The target is a glyoxalase/fosfomycin resistance/dioxygenase domain-containing protein from Micrococcales.

Target sequence: MGFKVAPYISFRDNAAAALEFYQSVLGGSLNIMKMGDMPHPGLAEEDHAKVMHGQLDLESGFVLMASDTPSSMEYDGGQRVTVTLFGDDPDELAGLFEKLAEGGNVVEPYAQAPWGDHFGMLTDRFEVFWMLNASSGQQPAA

Starting binder sequence: GRPRRSDFRLQPFPRRYRDKAGRWRAFTHVVMRDLRTGKLEILAVVDEVIRGSVYPIISAAVGEARAELDRLLAQ

Modelled complex:
């Protein structure tokens, strides 16, 4: 039981190279899924080789995630990193959310979402972005 | 045995961004993880204007991913 903490890092267009470098230093299993493998409306040709979701998993349990930014999005490097916190105890994560949000800004209040999880987003007092997700086991309406 | 819904975890990854018109949007992809094998797969992508909260956008994305998972399990 407990929760995991993992960085989610946004890149303009070089997430694959970054993840390969991180794998070369840290080891682990790398999975890269490209935007062109699952196109969506408005996907530009230049975006097809970009990373939709990349994930480095270490045997220690460490997880690092990354994605590129579609050309349709403005990218400013000021909010490159989101610290993700995910686990199975919604009350534990509620306590952490409240403490992390003190002196910061609540972006999405932590609550049970329509899909069943407890979910919240915040920027802390040091301008670090956080996303918390607790899998409660309740089955939601979609 | 046959894979079950409980063998999979769905996790949304919303990103808030400002479009060229200055409106806030959420771009959300949903990753399925097969807990038996560690395999990852993207099952949905949704990009919509935020109206008050990201929750409806994330919920739509998770709903699409859940429907796709159910289709895959029915084979």

All structures here are computed rather than measured, so every effect on binding is a prediction.

## Trial 1: Ser59 to Arg

The Ser59 to Arg variant, modelled with the target, seems to bind about as well as the starting design, which remains the reference. Ser59, in the binder's helix, lies against Pro114 and Trp115 in a target loop. Arginine keeps the contact with Pro114 but loses Trp115. Its positive charge finds no partner, which may be why the longer side chain brings no benefit.

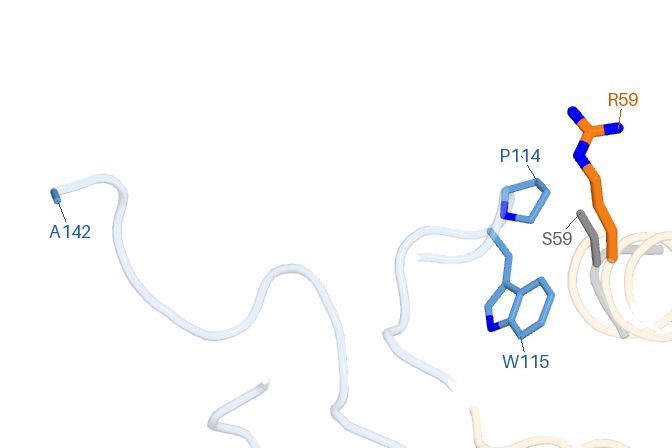
Ser59 to Arg near target Pro114 and Trp115, with the old side chain gray, the new one orange and target residues blue. Throughout, dashed lines are the polar contacts of just the one model drawn; the description keeps to bonds found in a majority of the models.

## Trial 2: Tyr55 to Leu

Carrying Tyr55 to Leu, the binder is predicted to bind better than the reference. Tyrosine at this helix position packs against target Glu108, Ala113, Pro114 and Phe119 and hydrogen-bonds to the backbone of Pro109 and Phe119. Leucine gives up those bonds and rests against Glu108, Pro114 and Trp115. Elsewhere, binder Phe13 gains target Phe86, while binder Ser59 loses Trp115.

A plausible inference is that a rigid aromatic ring fits this site awkwardly, at a cost its hydrogen bonds do not repay. The Leu55 variant becomes the reference.

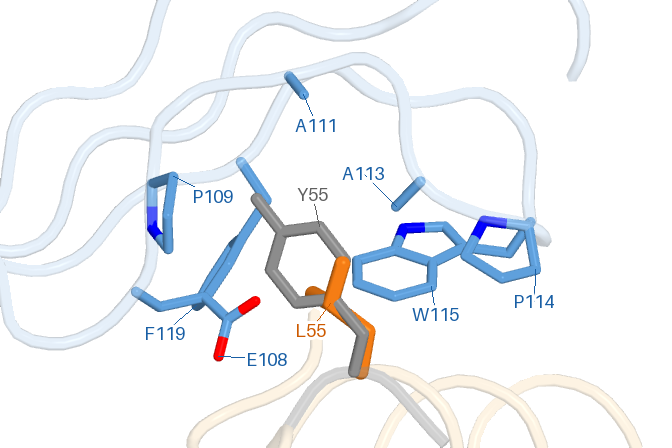
Tyr55 to Leu among target Glu108, Pro109, Ala113, Pro114, Trp115 and Phe119.

## Trial 3: Pro14 to Trp

In predicted binding, Pro14 to Trp makes the binder far inferior to the reference, and it is discarded. Pro14, in the binder's first strand, sits on the target's hydrophobic Phe119 and Met131. Tryptophan keeps Phe119 but trades Met131 for Met121. The next binder residues also suffer: Arg15 loses its hydrogen bond to target Ser67, and Arg16 loses contact with Met121. Replacing a compact ring that restrains the backbone with a bulky side chain probably unsettles this stretch.

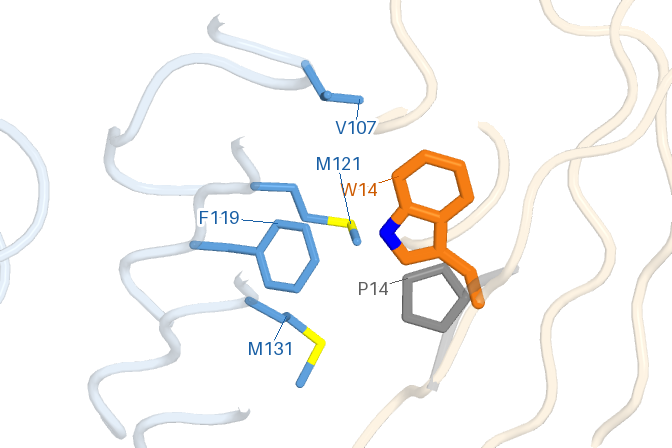
Pro14 to Trp beside target Val107, Phe119, Met121 and Met131.

## Trial 4: Val31 to Tyr

If the binder acquires Val31 to Tyr, the complex is expected to be about as stable as before. Both residues, on the second strand, touch target His53, and tyrosine adds a hydrogen bond to target Gln55. Binder Phe13 and Arg15 also pack more extensively. The added contacts yield no clear gain, perhaps because the new hydrogen bond merely replaces one to water. Val31 stays.

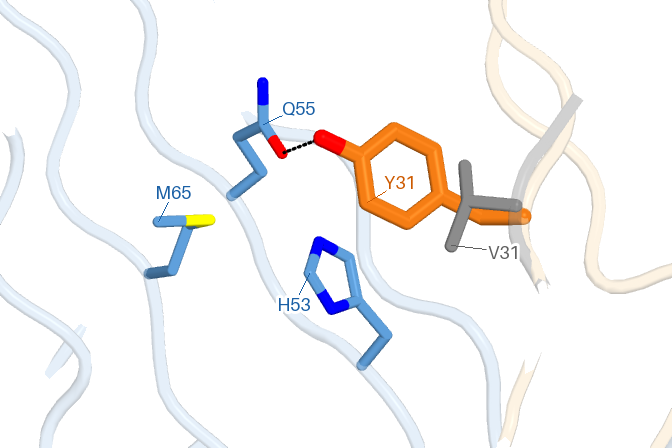
Val31 to Tyr beside target His53, Gln55 and Met65.

## Trial 5: Leu55 to Met

With Leu55 to Met in place, the modelled binder engages the target about as well as the reference does. Methionine keeps target Glu108 and Trp115 and exchanges Pro114 for Ala113 and Phe119. Binder Ser59 regains Trp115, while binder Phe13 loses Phe86. A flexible nonpolar chain apparently finds a different but equivalent fit, and Leu55 is retained.

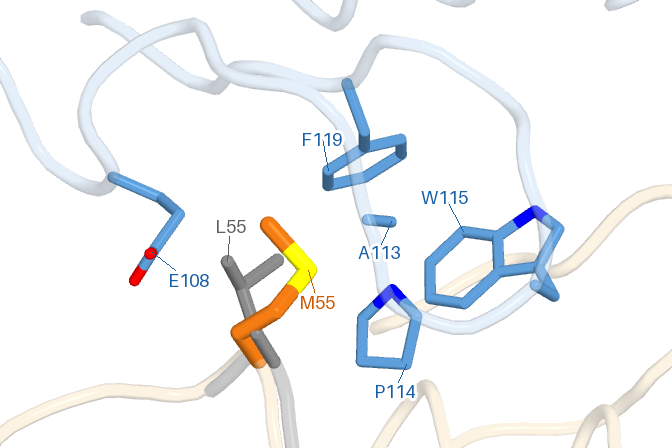
Leu55 to Met among target Glu108, Ala113, Pro114, Trp115 and Phe119.

## Trial 6: Leu55 to Ser

Given Leu55 to Ser, the variant is expected to roughly equal the reference in binding. Serine abandons leucine's packing and hydrogen-bonds to target Glu108 instead. Binder Ser53 loses its own bond to that glutamate, and binder Arg16 loses Met121. Since so small a residue suffices, leucine's advantage over tyrosine may owe more to removing the ring than to hydrophobic contact. The reference is unchanged.

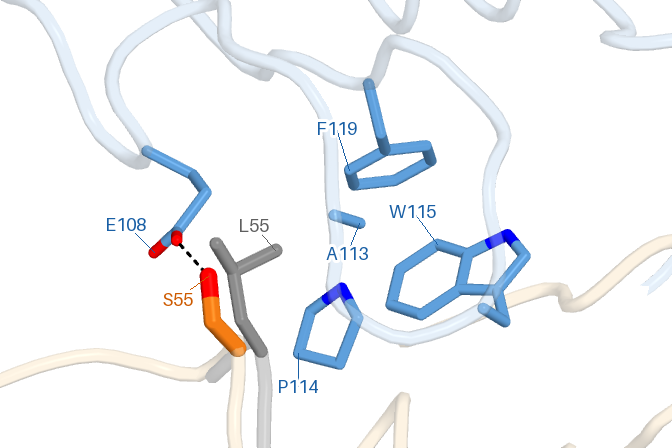
Leu55 to Ser beside target Glu108, Ala113, Pro114, Trp115 and Phe119.

## Trial 7: Leu10 to Ile

The Leu10 to Ile variant appears, in the model, essentially no different as a binder. Leu10, on the first strand, only grazes target Gln139, and isoleucine makes no lasting contact. A salt bridge forms elsewhere, between binder Arg33 and target Asp57, without evident benefit. This position seems peripheral, and leucine stays.

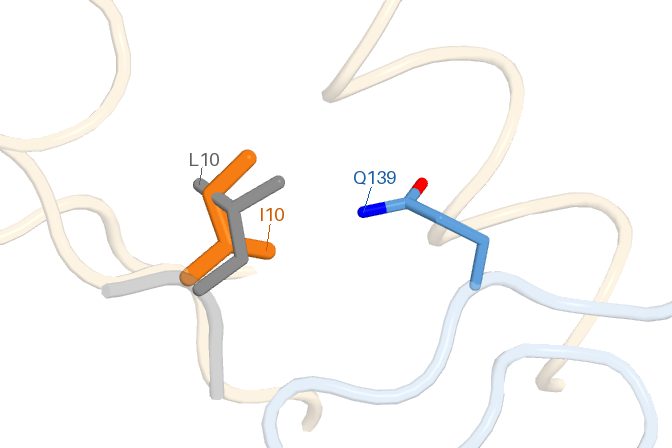
Leu10 to Ile near target Gln139.

## Trial 8: Phe13 to Ile

Carrying Phe13 to Ile, the binder is predicted to bind much like the reference. Phe13 reaches from the first strand to target Tyr8, His53, Met65 and Phe86, all on strands. The smaller isoleucine retains only Tyr8 and Met65, while binder Arg15 gains packing against Thr69 and the Arg33 salt bridge appears again. Nonpolar contact with Tyr8 and Met65 may be enough, or the gains may offset the losses. Phe13 is kept.

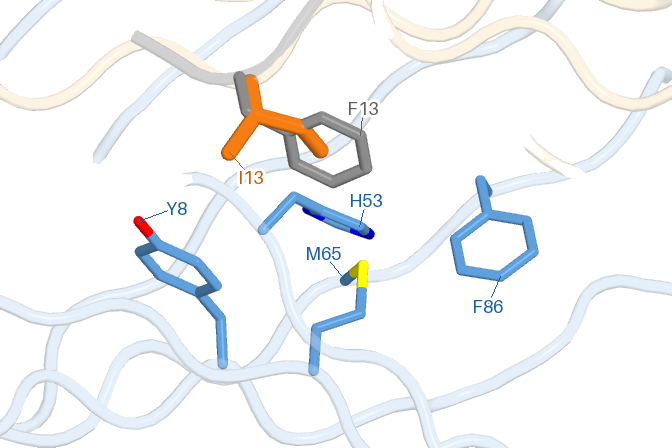
Phe13 to Ile among target Tyr8, His53, Met65 and Phe86.

## Trial 9: Val62 to Pro

As a partner for the target, the binder with Val62 to Pro is predicted to be far inferior to the reference. Val62 lies in the helix and contacts target Trp115. The variant cannot be placed on the target with confidence, so its contacts are unknown. Proline lacks the amide hydrogen needed for helical hydrogen bonding and probably distorts the helix that faces Trp115. The mutation is rejected.

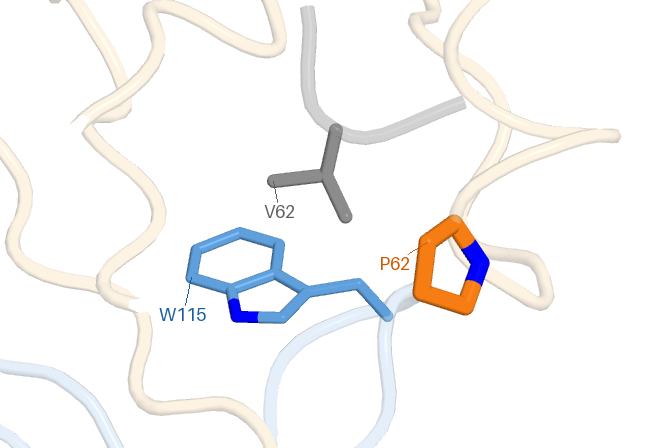
Val62 to Pro near target Trp115, with the variant superimposed on the reference's pose.

## Trial 10: Arg15 to Ser

Should the binder acquire Arg15 to Ser, the computed complex becomes less stable. Arg15 extends from the first strand to hydrogen-bond with target Ser67, Thr69 and the backbone of Asp68. Serine loses this network and only brushes target Tyr8. It is presumably too short to reach the polar patch where the target's strand gives way to a loop. Arg15 stays.

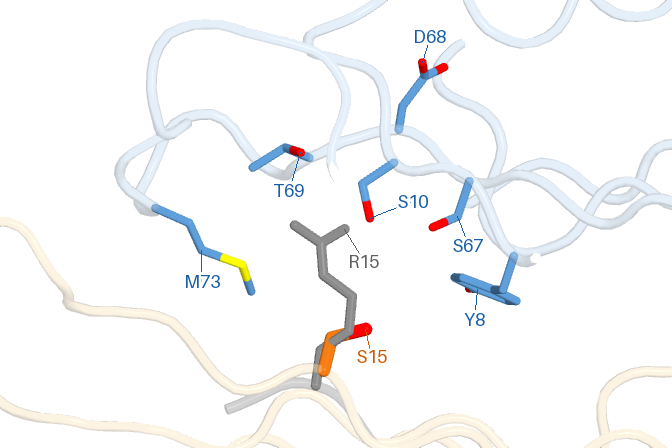
Arg15 to Ser near target Tyr8, Ser10, Ser67, Asp68, Thr69 and Met73.

## Trial 11: Leu55 to His

With Leu55 to His in place, the target is predicted to be held less well than by the reference. Histidine hydrogen-bonds to target Glu108 and packs against it and Ala113, but loses Pro114 and Trp115, although binder Ser59 regains the latter. Lost packing alone is an unlikely cause, since serine loses it too without penalty. Histidine and tyrosine instead share a rigid ring bearing polar groups, which this site seems to accommodate poorly. Leucine is retained.

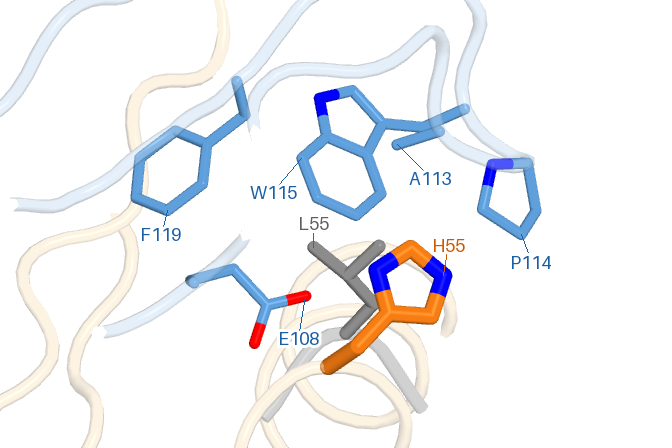
Leu55 to His among target Glu108, Ala113, Pro114, Trp115 and Phe119.

## Trial 12: Arg66 to Gln

Given Arg66 to Gln, the variant is expected to bind about as well as the reference. Arg66, farther along the helix, has only glancing contact with target Trp115 and Gln139, and glutamine just skims Gln139. Binder Leu55 shifts from Pro114 to Ala113, and Ser59 regains Trp115. The charge at this edge of the interface appears dispensable, and the reference stands.

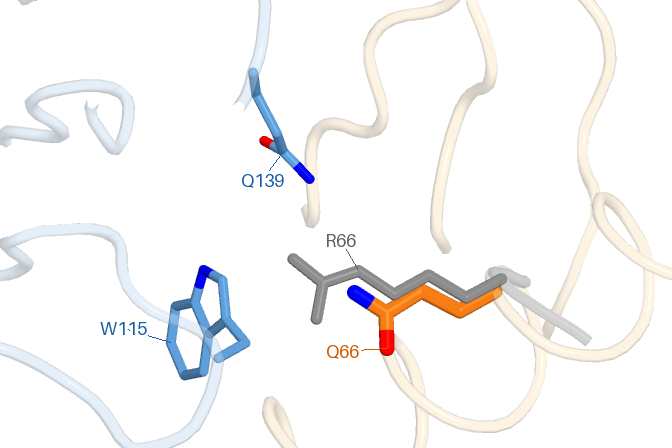
Arg66 to Gln near target Trp115 and Gln139.

## Trial 13: Ile42 to Val

The Ile42 to Val variant, modelled in the complex, is seemingly a stronger binder. Ile42, on the third strand, contacts target Met33, Met38, Met52 and His53. Valine, shorter by one carbon, touches only Met33 and Met52. Elsewhere, binder Leu55 gains Ala113 and binder Arg33 pairs with target Asp57.

That salt bridge also accompanies neutral mutations, so it is a doubtful explanation. The smaller side chain may let the strand settle more comfortably against the methionines, though the contacts do not establish this. The variant, with Leu55 and Val42, becomes the reference.

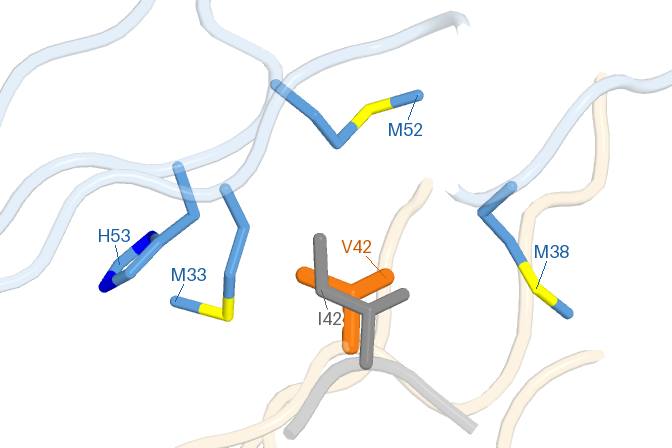
Ile42 to Val among target Met33, Met38, Met52 and His53.

## Trial 14: Ser59 to Phe

Carrying Ser59 to Phe, the binder is predicted to perform like the reference. Phenylalanine touches target Pro114 and Trp115, just as serine does, and the binder's Arg33 salt bridge disappears. With small, charged and aromatic residues all faring alike, position 59 probably has room to spare and little to gain from filling it. Serine stays.

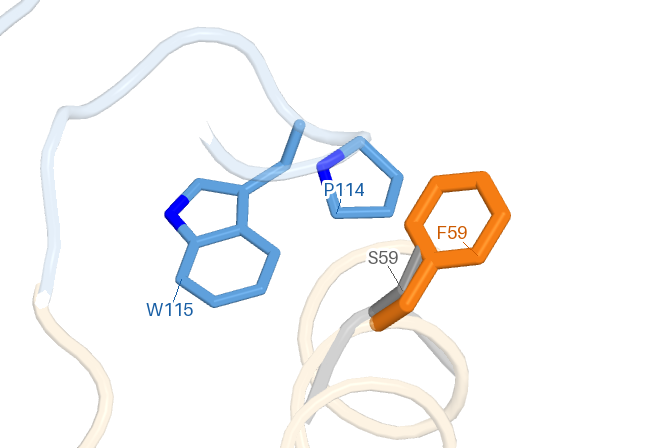
Ser59 to Phe beside target Pro114 and Trp115.

## Trial 15: Arg15 to Asn

For binding the target, Arg15 to Asn is predicted to leave the binder inferior to the reference. Asparagine makes only faint contact with target Ser67 and none of arginine's hydrogen bonds. Binder Arg18 gains a backbone hydrogen bond with target Glu74, but the Arg33 salt bridge and Leu55's contact with Ala113 are lost. As with serine, polarity seems insufficient without arginine's reach, and Arg15 is kept.

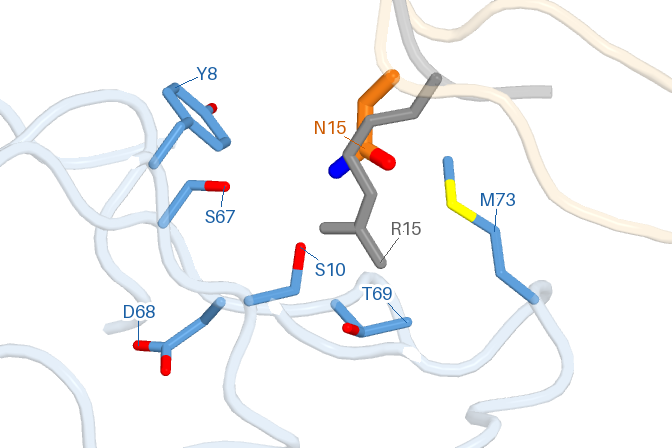
Arg15 to Asn near target Tyr8, Ser10, Ser67, Asp68, Thr69 and Met73.

## Trial 16: Arg16 to Leu

Assuming the binder acquires Arg16 to Leu, the complex is expected to be more stable. Arg16, on the first strand, rests against target Val107 without forming a salt bridge. Leucine packs against Met121 instead, and its backbone hydrogen-bonds to target Arg80. Binder Gln11 gains a hydrogen bond to Asn133 and binder Arg15 gains contact with Met73, while the Arg33 salt bridge is lost.

A nonpolar side chain likely suits the valine and methionine here, and removing a positive charge may ease the approach to Arg80. Leu16 joins Leu55 and Val42 in the new reference.

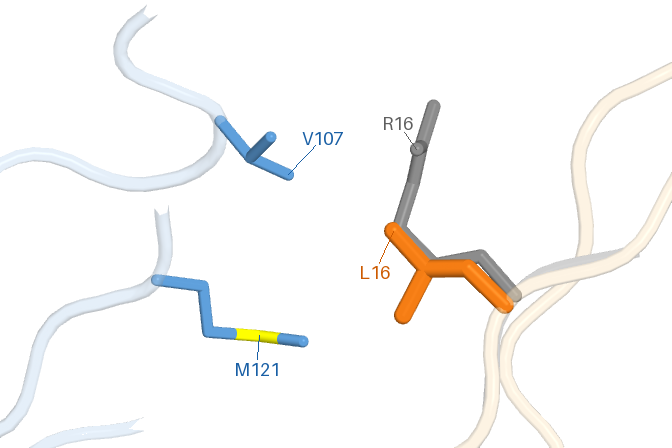
Arg16 to Leu beside target Val107 and Met121.

## Trial 17: Pro14 to Val

With Pro14 to Val in place, the modelled binder engages the target far less well than the reference. Proline here contacts target Phe119, Met121 and Met131, whereas valine keeps only Met131. Binder Gln11 loses its bond to Asn133, and Arg15 its packing against Thr69. Valine is nonpolar and close to proline in size, so this result, together with tryptophan's, suggests that proline's shape and backbone restraint are what matter. Pro14 stays.

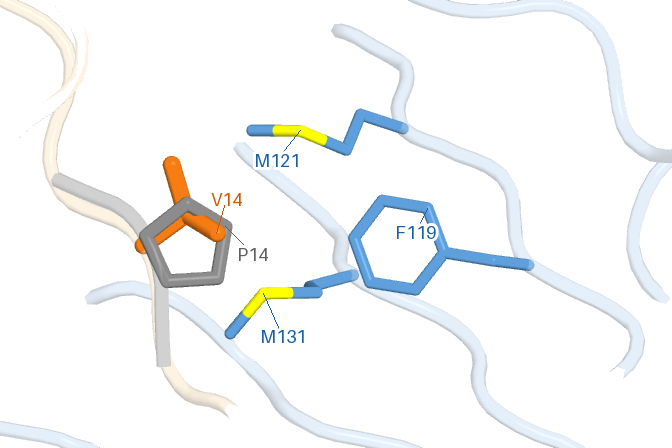
Pro14 to Val beside target Phe119, Met121 and Met131.

## Trial 18: Ala44 to Leu

Given Ala44 to Leu, the variant is expected to fall far short of the reference in binding. Either residue, on the third strand, makes only marginal contact with target Met38, and binder Arg15 loses its hydrogen bond to the Asp68 backbone. These changes do not readily explain so large an effect, though leucine may crowd the binder's own fold. Alanine is retained.

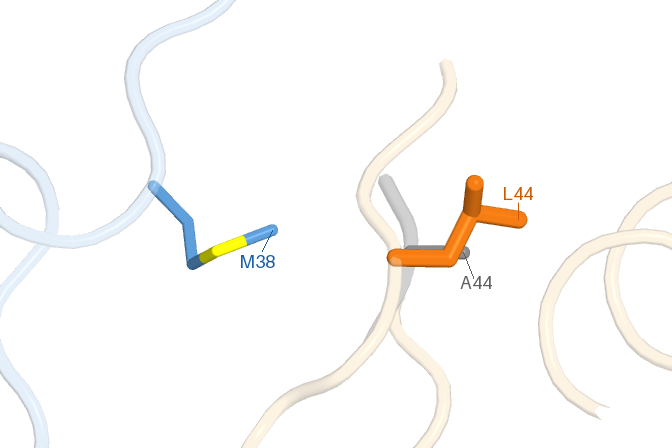
Ala44 to Leu near target Met38.

## The resulting design

The best design carries Tyr55 to Leu, Ile42 to Val and Arg16 to Leu. It is predicted to bind far better than the starting design, and its interface is modelled with confidence.

Final binder sequence: GRPRRSDFRLQPFPRLYRDKAGRWRAFTHVVMRDLRTGKLEVLAVVDEVIRGSVLPIISAAVGEARAELDRLLAQ

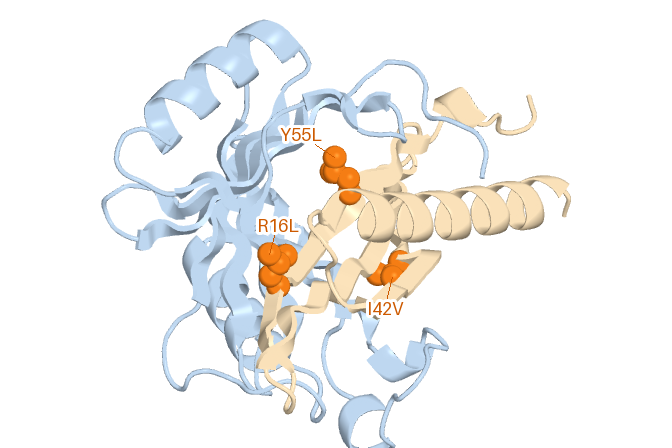
The final complex, with the target pale blue, the binder pale orange and the side chains that differ from the start as orange spheres.

## What the target favors

The predictions favor a largely nonpolar interface with a few well-placed polar groups. On the binder's first strand, they favor proline at 14 against target Phe119, Met121 and Met131, and arginine at 15, long enough to hydrogen-bond around target Asp68 and Thr69. Position 13 accepts phenylalanine or isoleucine against target Tyr8 and Met65, while position 16 prefers leucine to arginine near Met121 and Arg80.

On the other strands, valine is favored over isoleucine at 42, against target Met33 and Met52, and alanine over leucine at 44. Binder Phe27, His29, Leu40 and Val45 also cover this side of the target, although no trial tests them.

In and just before the helix, binder Ser53 and the Val54 backbone hydrogen-bond to target Glu108, while Leu55, Ile58 and Val62 gather around Trp115. Position 55 does best without an aromatic ring, with leucine, methionine and serine performing alike. Positions 10, 31, 59 and 66 tolerate the substitutions tried but gain nothing clear from them.

The predictions argue against replacing Pro14, shortening Arg15, enlarging Ala44, placing tyrosine or histidine at 55, or putting proline into the helix at 62. Each favorable mutation makes a side chain smaller, which suggests that this target rewards a comfortable fit more than added bulk.